Shaping a minibinder against a PadR family regulator

The target, a bacterial PadR family transcriptional regulator, poses a problem of mixed chemistry. Its strands expose a tryptophan and an isoleucine among arginines and polar backbone groups, so a binder has to cover greasy surface while accommodating neighbours that are comfortable in water.

The target sequence is: MQLTKAADVMQGTLDMLILKALAIEPTHGWGISDRIQRMSRDVFRIGQGSIYPALHRFDNRGWVTSYWRTTENNRIARYYELTAAGRHALTEEIARWRGYTGAVDLVIGAGQQQSIS

The starting binder, a helical protein of 91 residues, is: GEEEISEENKEFLIKVLKDLILKNMSKEEAIKILEKLEKEEDPKKQLEVKVKLANKMEKKGGKKLDDKKVEELSKLPKKVVKELIEAIENN

Computed backbone of the complex, before any changes:
Amino acid sequence: MQLTKAADVMQGTLDMLILKALAIEPTHGWGISDRIQRMSRDVFRIGQGSIYPALHRFDNRGWVTSYWRTTENNRIARYYELTAAGRHALTEEIARWRGYTGAVDLVIGAGQQQSIS
Amino acid sequence: GEEEISEENKEFLIKVLKDLILKNMSKEEAIKILEKLEKEEDPKKQLEVKVKLANKMEKKGGKKLDDKKVEELSKLPKKVVKELIEAIENN
């Protein structure tokens, strides 16, 4: 049940979602996918084929660090954590998105939200 | 099959791990960590030592370990750890 394919959506939107998931708490790649799915009430199902390339880009930009850690299943996994630069990048992406969607909402809401009371 | 895979593949694995470890830490530090792993009986603490080793093997911006190598590290029997210590000591 995938409503939006990560590869077919604007890359900036995918990156913002991944950064937001990491801003909550460090986690591994499957944890990112699971967190985005839960937070979006199953609207977004983003596969590892999209998540790991994004993490690689974030690492190259200094937006994340990573380290090995044990999971609850007694396995070792690589965990990712936002750096200060990654948190700043997330803040900028959210601000741009809110400006864009705010403008869209004004247009969409014209004539509907101005009912007389 | 344990005949073809166990001994030759074990020797190759030990050589690869020895080289990776000594690229990223001193011989003395490596032996200390590996001896701690060999002696630890608590499975949860064993994993913590393996995690410490994996993180040290990525030191100084070197190429990050792939999942296969970390999976092999997580499954190392104590007998192989002992042989790895001997290989490092003889290096």

All structures and effects on binding described here are computed, not measured. Each candidate is made from the reference, the best design so far, and compared with it. Changed positions always belong to the binder.

The first candidate changes L to K at position 47, in helix 3, where the leucine rests against target T70, N74 and I76. It is predicted to bind more weakly. No reliable model of the complex emerges, so the loss of a snug hydrophobic fit is only a possible cause.

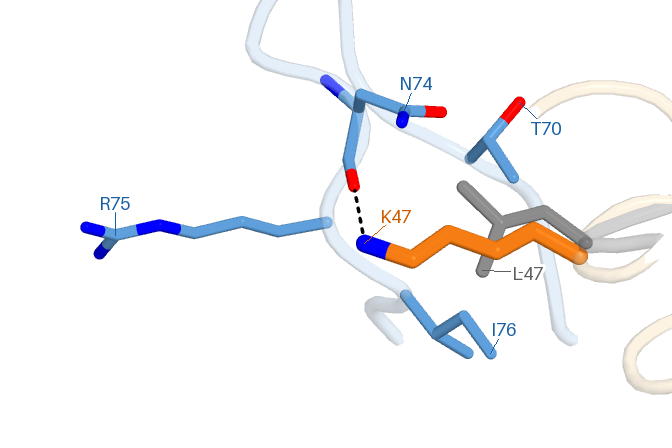
L to K at position 47 near target T70, N74, R75 and I76, with the old side chain gray, the new one orange and target residues blue. Here and below, any dashes link polar atoms that lie close in one sampled model; the description keeps to bonds found in a majority of the models.

The next change is D to P at position 67, in helix 4, where the aspartate grazes target W68. Predicted binding is about the same, and the reference stays. Proline lies against the tryptophan, but binder K64 and L65 lose hydrogen bonds to target S66 and R78, which may cancel the gain.

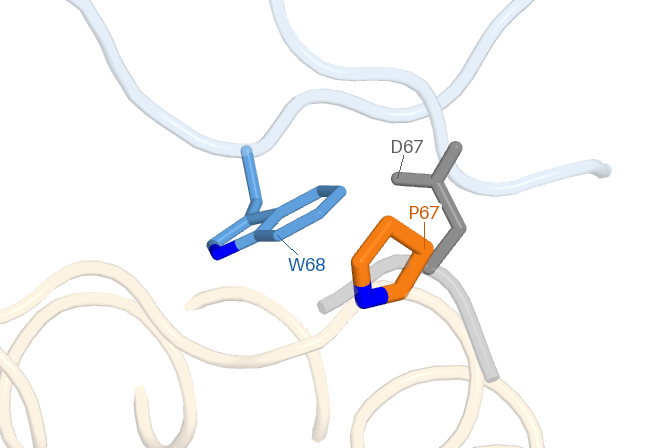
D to P at position 67 beside target W68.

Three changes come together: D to E at position 67, S to Q at position 74 and K to R at position 79. The aspartate grazes target W68, the serine in helix 4 touches target I76, and the lysine in helix 5 has no lasting contact. This candidate is predicted to bind more tightly and becomes the reference, carrying all three changes forward. Binder E67 now rests on target W68, while binder Q74 lies along target R75 and I76 and hydrogen bonds to the backbone of target N74 and I76. The longer side chains plausibly reach what the shorter ones cannot, though no change is isolated.

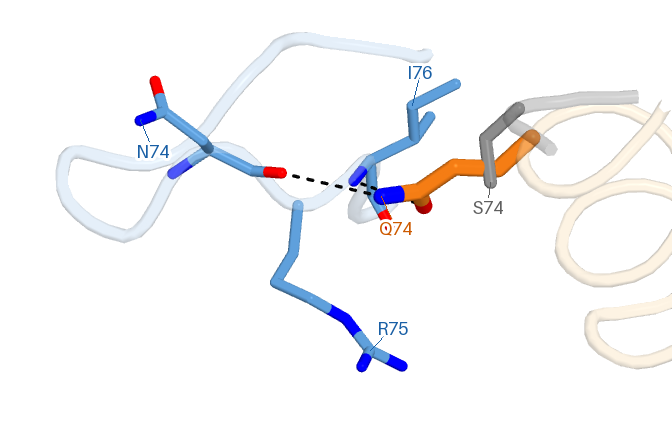
S to Q at position 74 beside target N74, R75 and I76.

Next come V to F at position 51, L to H at position 65 and D to Y at position 66. The valine in helix 3 contacts target W68, R69 and I76. In helix 4, the leucine's backbone bonds to target R78 and the aspartate skims target W68. Predicted binding is weaker. Both new rings at 51 and 66 meet target W68, but the histidine makes only glancing contacts and the binder shifts. Despite new hydrogen bonds to target N74, binder N55 loses its hold on target W68, suggesting that the added bulk displaces useful contacts.

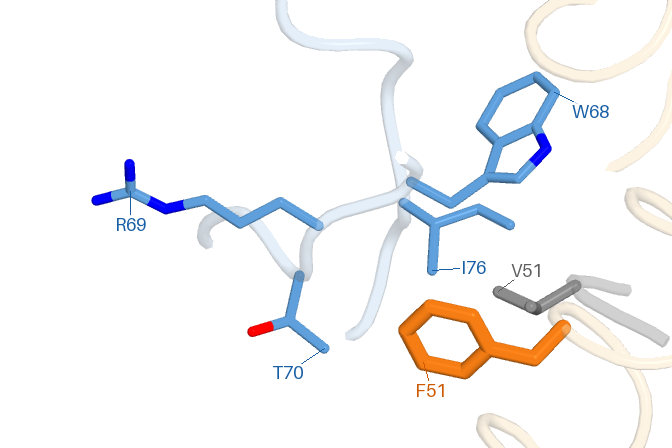
V to F at position 51 near target W68, R69, T70 and I76, with the old binder laid onto the new pose.

Another candidate combines P to I at position 43, K to I at position 63 and Q to S at position 74. Only the glutamine engages the target, along N74 to I76. The design is predicted to bind more weakly. Neither isoleucine finds a partner and serine merely brushes target I76, so the glutamine's lost hydrogen bonds are a likely cause.

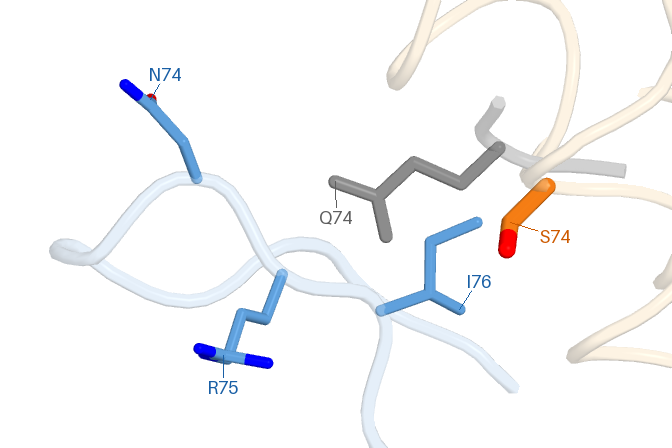
Q to S at position 74 beside target N74, R75 and I76.

L to K at position 47 returns, with L to F at position 84 and I to L at position 88. The first site touches target T70, N74 and I76, while the others, in helix 5, have no steady contact. Predicted binding is essentially unchanged, and the reference stands. Lysine keeps the leucine's partners and bonds to the backbone of target N74, as binder Q74 loses its own bond there. Its long hydrocarbon stem can apparently stand in for leucine in this setting.

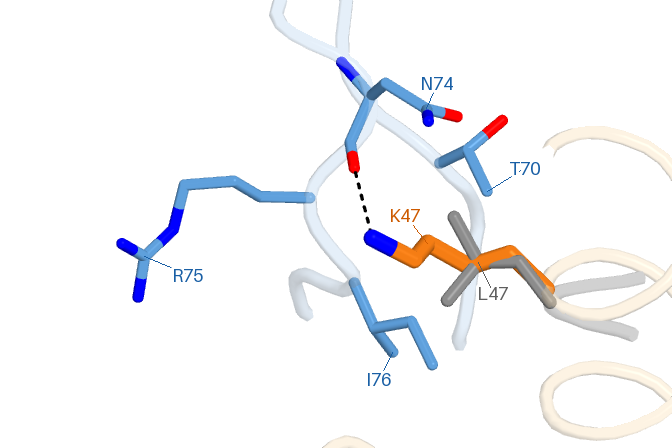
L to K at position 47 among target T70, N74, R75 and I76.

The next set is E to K at position 58, E to N at position 67 and E to A at position 71. Binder E58, in a loop, hydrogen bonds to target W68 and forms a salt bridge with target R78. Binder E67 rests on that same tryptophan, and binder E71 skims target R75. The candidate is predicted to bind much more weakly, with no dependable placement. Removing three acids and adding a lysine near arginines may be electrostatically costly.

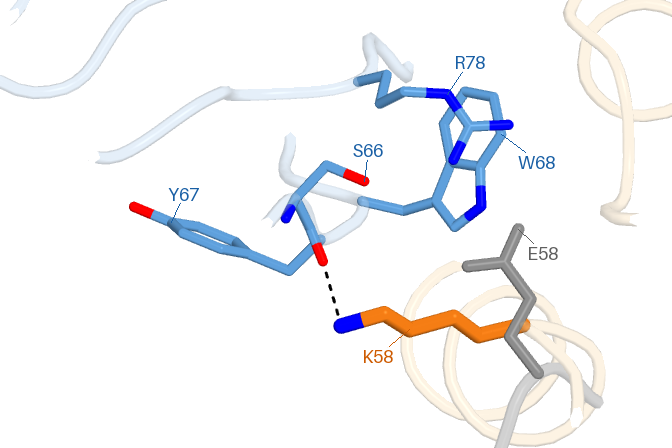
E to K at position 58 near target S66, Y67, W68 and R78.

Another trio is L to I at position 47, N to S at position 55 and E to F at position 58. The leucine touches target T70, N74 and I76, the asparagine in helix 3 bonds to the backbone of target W68, and the glutamate links target W68 and R78. Predicted binding is far weaker. The complex cannot be modelled with confidence, so contacts cannot say which change is responsible.

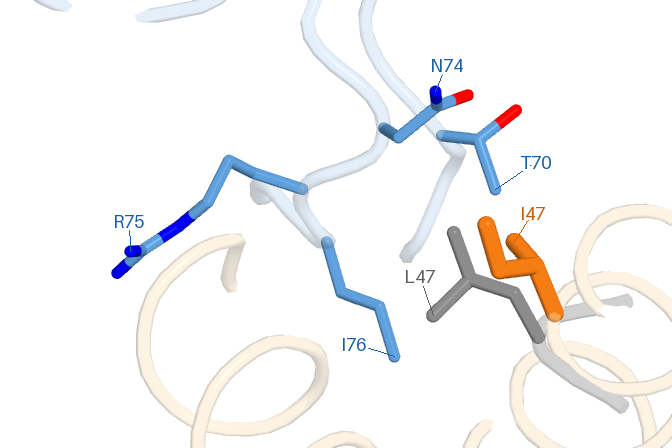
L to I at position 47 near target T70, N74, R75 and I76, with the candidate laid onto the earlier pose.

E to K at position 41, a loop site without target contact, is tried with E to D at position 67 and Q to S at position 74, where the old residues meet target W68 and target N74 to I76 respectively. This design is predicted to bind much more weakly. Aspartate hardly reaches the tryptophan, and serine touches target I76 without the backbone bonds. Reach again seems to matter, although the charge reversal may contribute.

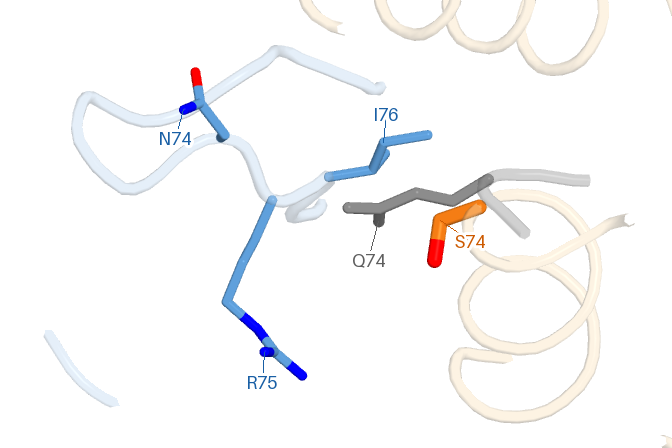
Q to S at position 74 with target N74, R75 and I76.

In helix 4, a candidate changes L to Y at position 65, E to N at position 67 and Q to F at position 74. The old residues engage target R78, W68 and the N74 to I76 stretch, in that order. Modelled binding weakens sharply. Tyrosine finds no steady partner, asparagine makes only faint contacts, and binder K64 loses its salt bridge to target D59. Phenylalanine covers target W68 and I76, but its ring cannot replace the glutamine's hydrogen bonds, which probably adds to the loss.

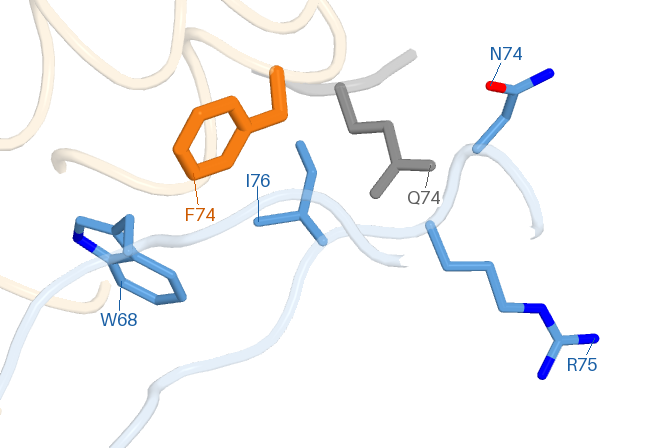
Q to F at position 74 near target W68, N74, R75 and I76.

Next are V to Y at position 51, V to I at position 70 and Q to G at position 74. Both valines sit against target W68 and I76, and the glutamine bonds to the nearby target backbone. The prediction is much weaker binding, without a trustworthy bound structure. Crowding at the valine sites and a helix loosened by glycine are both possible.

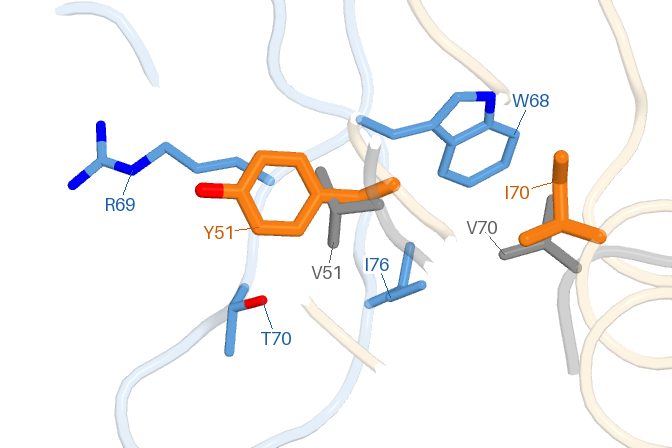
V to Y at position 51 and V to I at position 70 near target W68, R69, T70 and I76.

Three changes preserve charge: K to R at position 50, E to D at position 58 and K to R at position 64. Binder K50 skims target I76, binder E58 links target W68 and R78, and binder K64 pairs with target D59 while lying close to target R78. The candidate is predicted to bind far more weakly. Both salt bridges survive, but target W68 loses its hydrogen bond from position 58 and its contact with binder V51. These modest differences do not fully explain so large a drop.

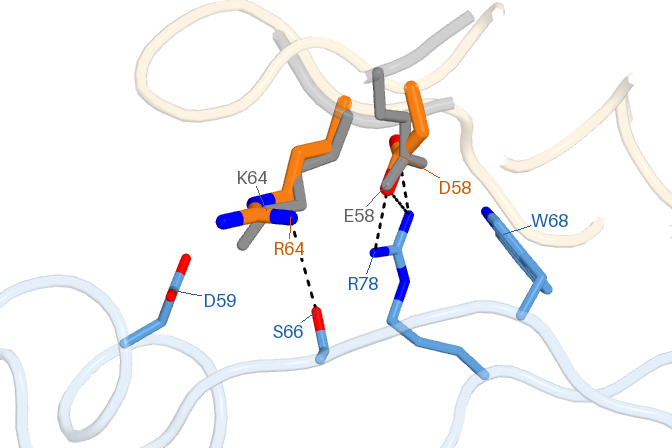
K to R at position 64 and E to D at position 58 near target D59, S66, W68 and R78.

A single change, N to E at position 9, alters a helix 1 residue with no target contact. Predicted binding stays about level, and the change is not kept. The glutamate also has no partner, presumably being too distant to matter.

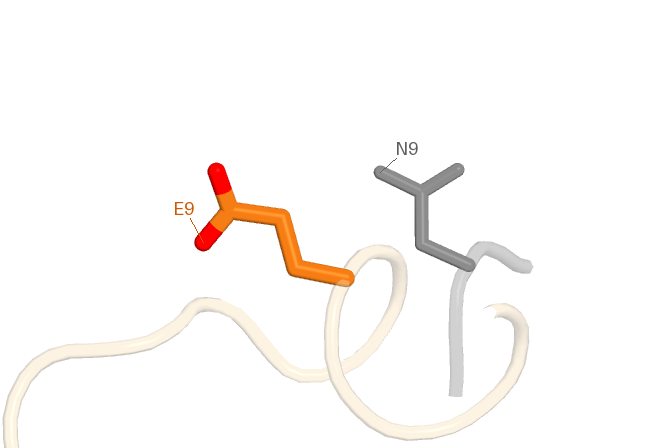
N to E at position 9, with no target residue close enough to draw.

The following candidate has L to I at position 47, V to E at position 51 and E to D at position 58. The leucine and valine flank target I76, the valine also touches target W68 and R69, and the glutamate links target W68 and R78. It is predicted to bind more weakly. Isoleucine keeps the leucine's contacts and aspartate keeps the salt bridge. Binder E51 gains hydrogen bonds to target T70 but leaves target W68 and I76, which suggests a poor trade for hydrophobic cover.

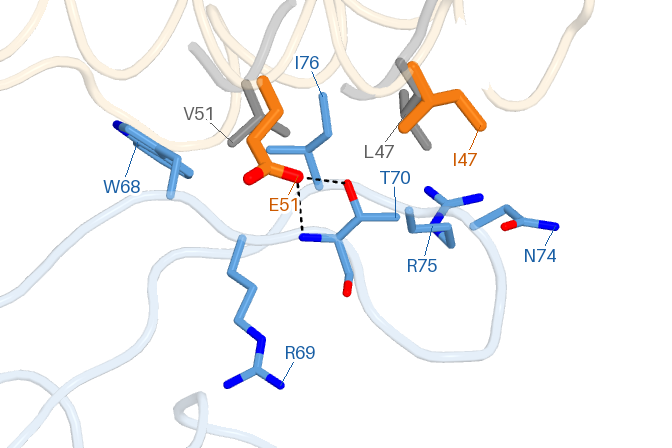
V to E at position 51 and L to I at position 47 near target W68, R69, T70, N74 and I76.

Then come K to V at position 50, N to I at position 55 and K to Y at position 64, replacing residues that respectively skim target I76, bond to the backbone of target W68 and pair with target D59. Predicted binding falls steeply, and the binder's placement is uncertain. Isoleucine cannot make the asparagine's side-chain hydrogen bond, one possible cause among several.

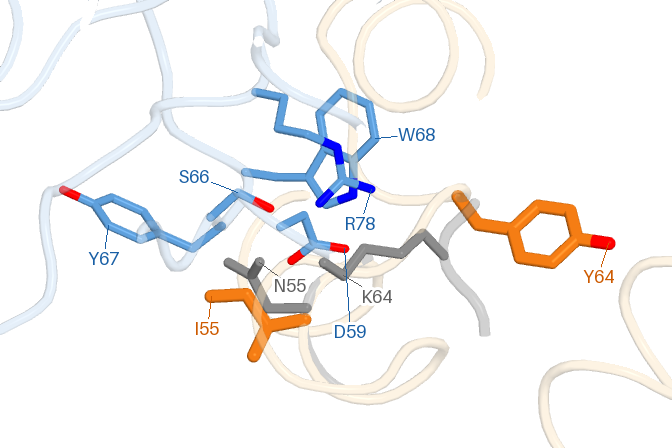
K to Y at position 64 and N to I at position 55 near target D59, W68 and R78, with the candidate laid onto the earlier pose.

Another combination is L to Y at position 47, E to L at position 58 and K to E at position 64. The leucine touches target T70, N74 and I76, while the charged pair form salt bridges with target R78 and D59. The design is predicted to bind much more weakly. No convincing complex is found, though an acid facing target D59 or a bulky ring at position 47 could be unfavorable.

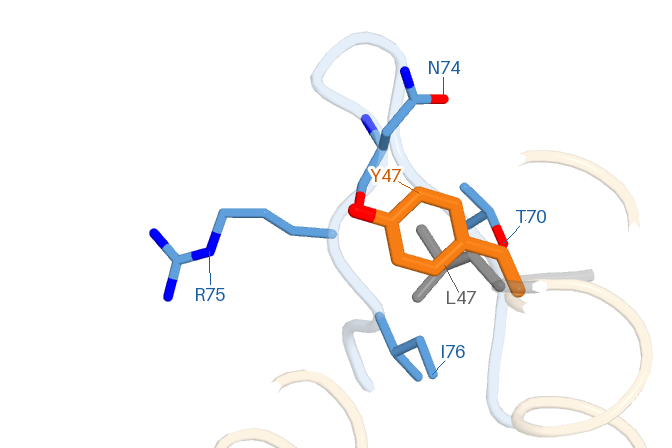
L to Y at position 47 near target T70, N74, R75 and I76.

E to F at position 58 is now tried alone, replacing the glutamate that bonds to target W68 and pairs with target R78. The candidate is predicted to bind more tightly and becomes the reference. Phenylalanine lies against the tryptophan, and the binder shifts. Its backbone now makes hydrogen bonds from A54 to target W68, from F58 to target W68 and R78, from K59 to target R78 and from G61 to target H56. Ring contact and backbone bonding apparently outweigh the salt bridges lost at positions 58 and 64. The earlier drop with this phenylalanine therefore seems to depend on the accompanying changes at 47 and 55.

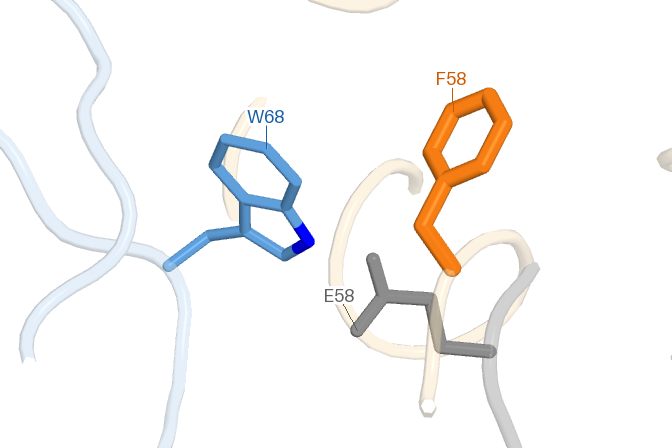
E to F at position 58 beside target W68, with the old binder laid onto the new pose.

The next change is E to K at position 67, where the glutamate now touches target Y52 and W68 and hydrogen bonds to the tyrosine. Predicted binding is far weaker. Lysine retains that bond and the tryptophan contact, but binder A54, G61 and G62 lose backbone bonds to target W68, H56 and Y80. A positive charge near target R78 may unsettle the loop's fit.

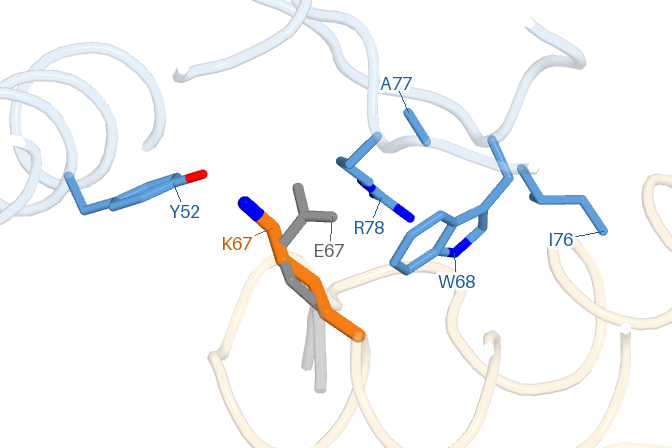
E to K at position 67 near target Y52, W68, I76, A77 and R78.

The best design overall carries E to F at position 58, D to E at position 67, S to Q at position 74 and K to R at position 79. It is predicted to bind far more tightly than the start, with a confidently modelled interface.

Its sequence is: GEEEISEENKEFLIKVLKDLILKNMSKEEAIKILEKLEKEEDPKKQLEVKVKLANKMFKKGGKKLDEKKVEELQKLPKRVVKELIEAIENN

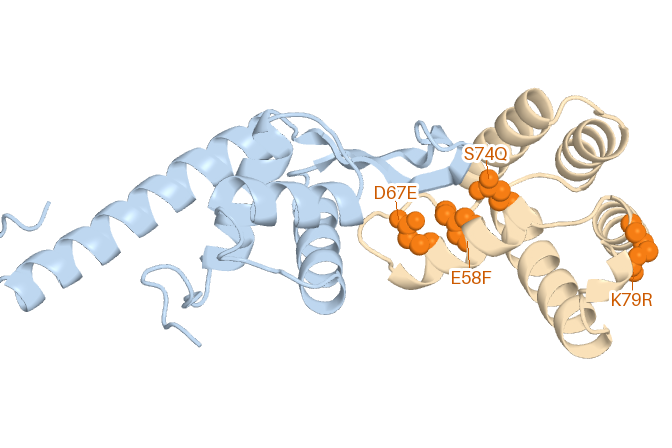
The whole final complex, with the target pale blue, the binder pale orange and side chains that differ from the start as orange spheres.

The predictions favor a binder that covers target W68 and I76 and hydrogen bonds to the backbone around them. On the binder, that means phenylalanine at 58, the one gain shown in isolation, with a long acidic side chain at 67 and a long amide at 74. They also favor keeping leucine at 47, compact valines at 51 and 70, and asparagine at 55, although most of that evidence comes from combined changes. The binder loop from 58 to 62 contributes largely through its backbone, and the original salt bridges are dispensable once phenylalanine is present. The models argue against lysine at 67, bulk or charge at 51, and side chains at 55 or 74 that cannot reach and bond to the target's backbone.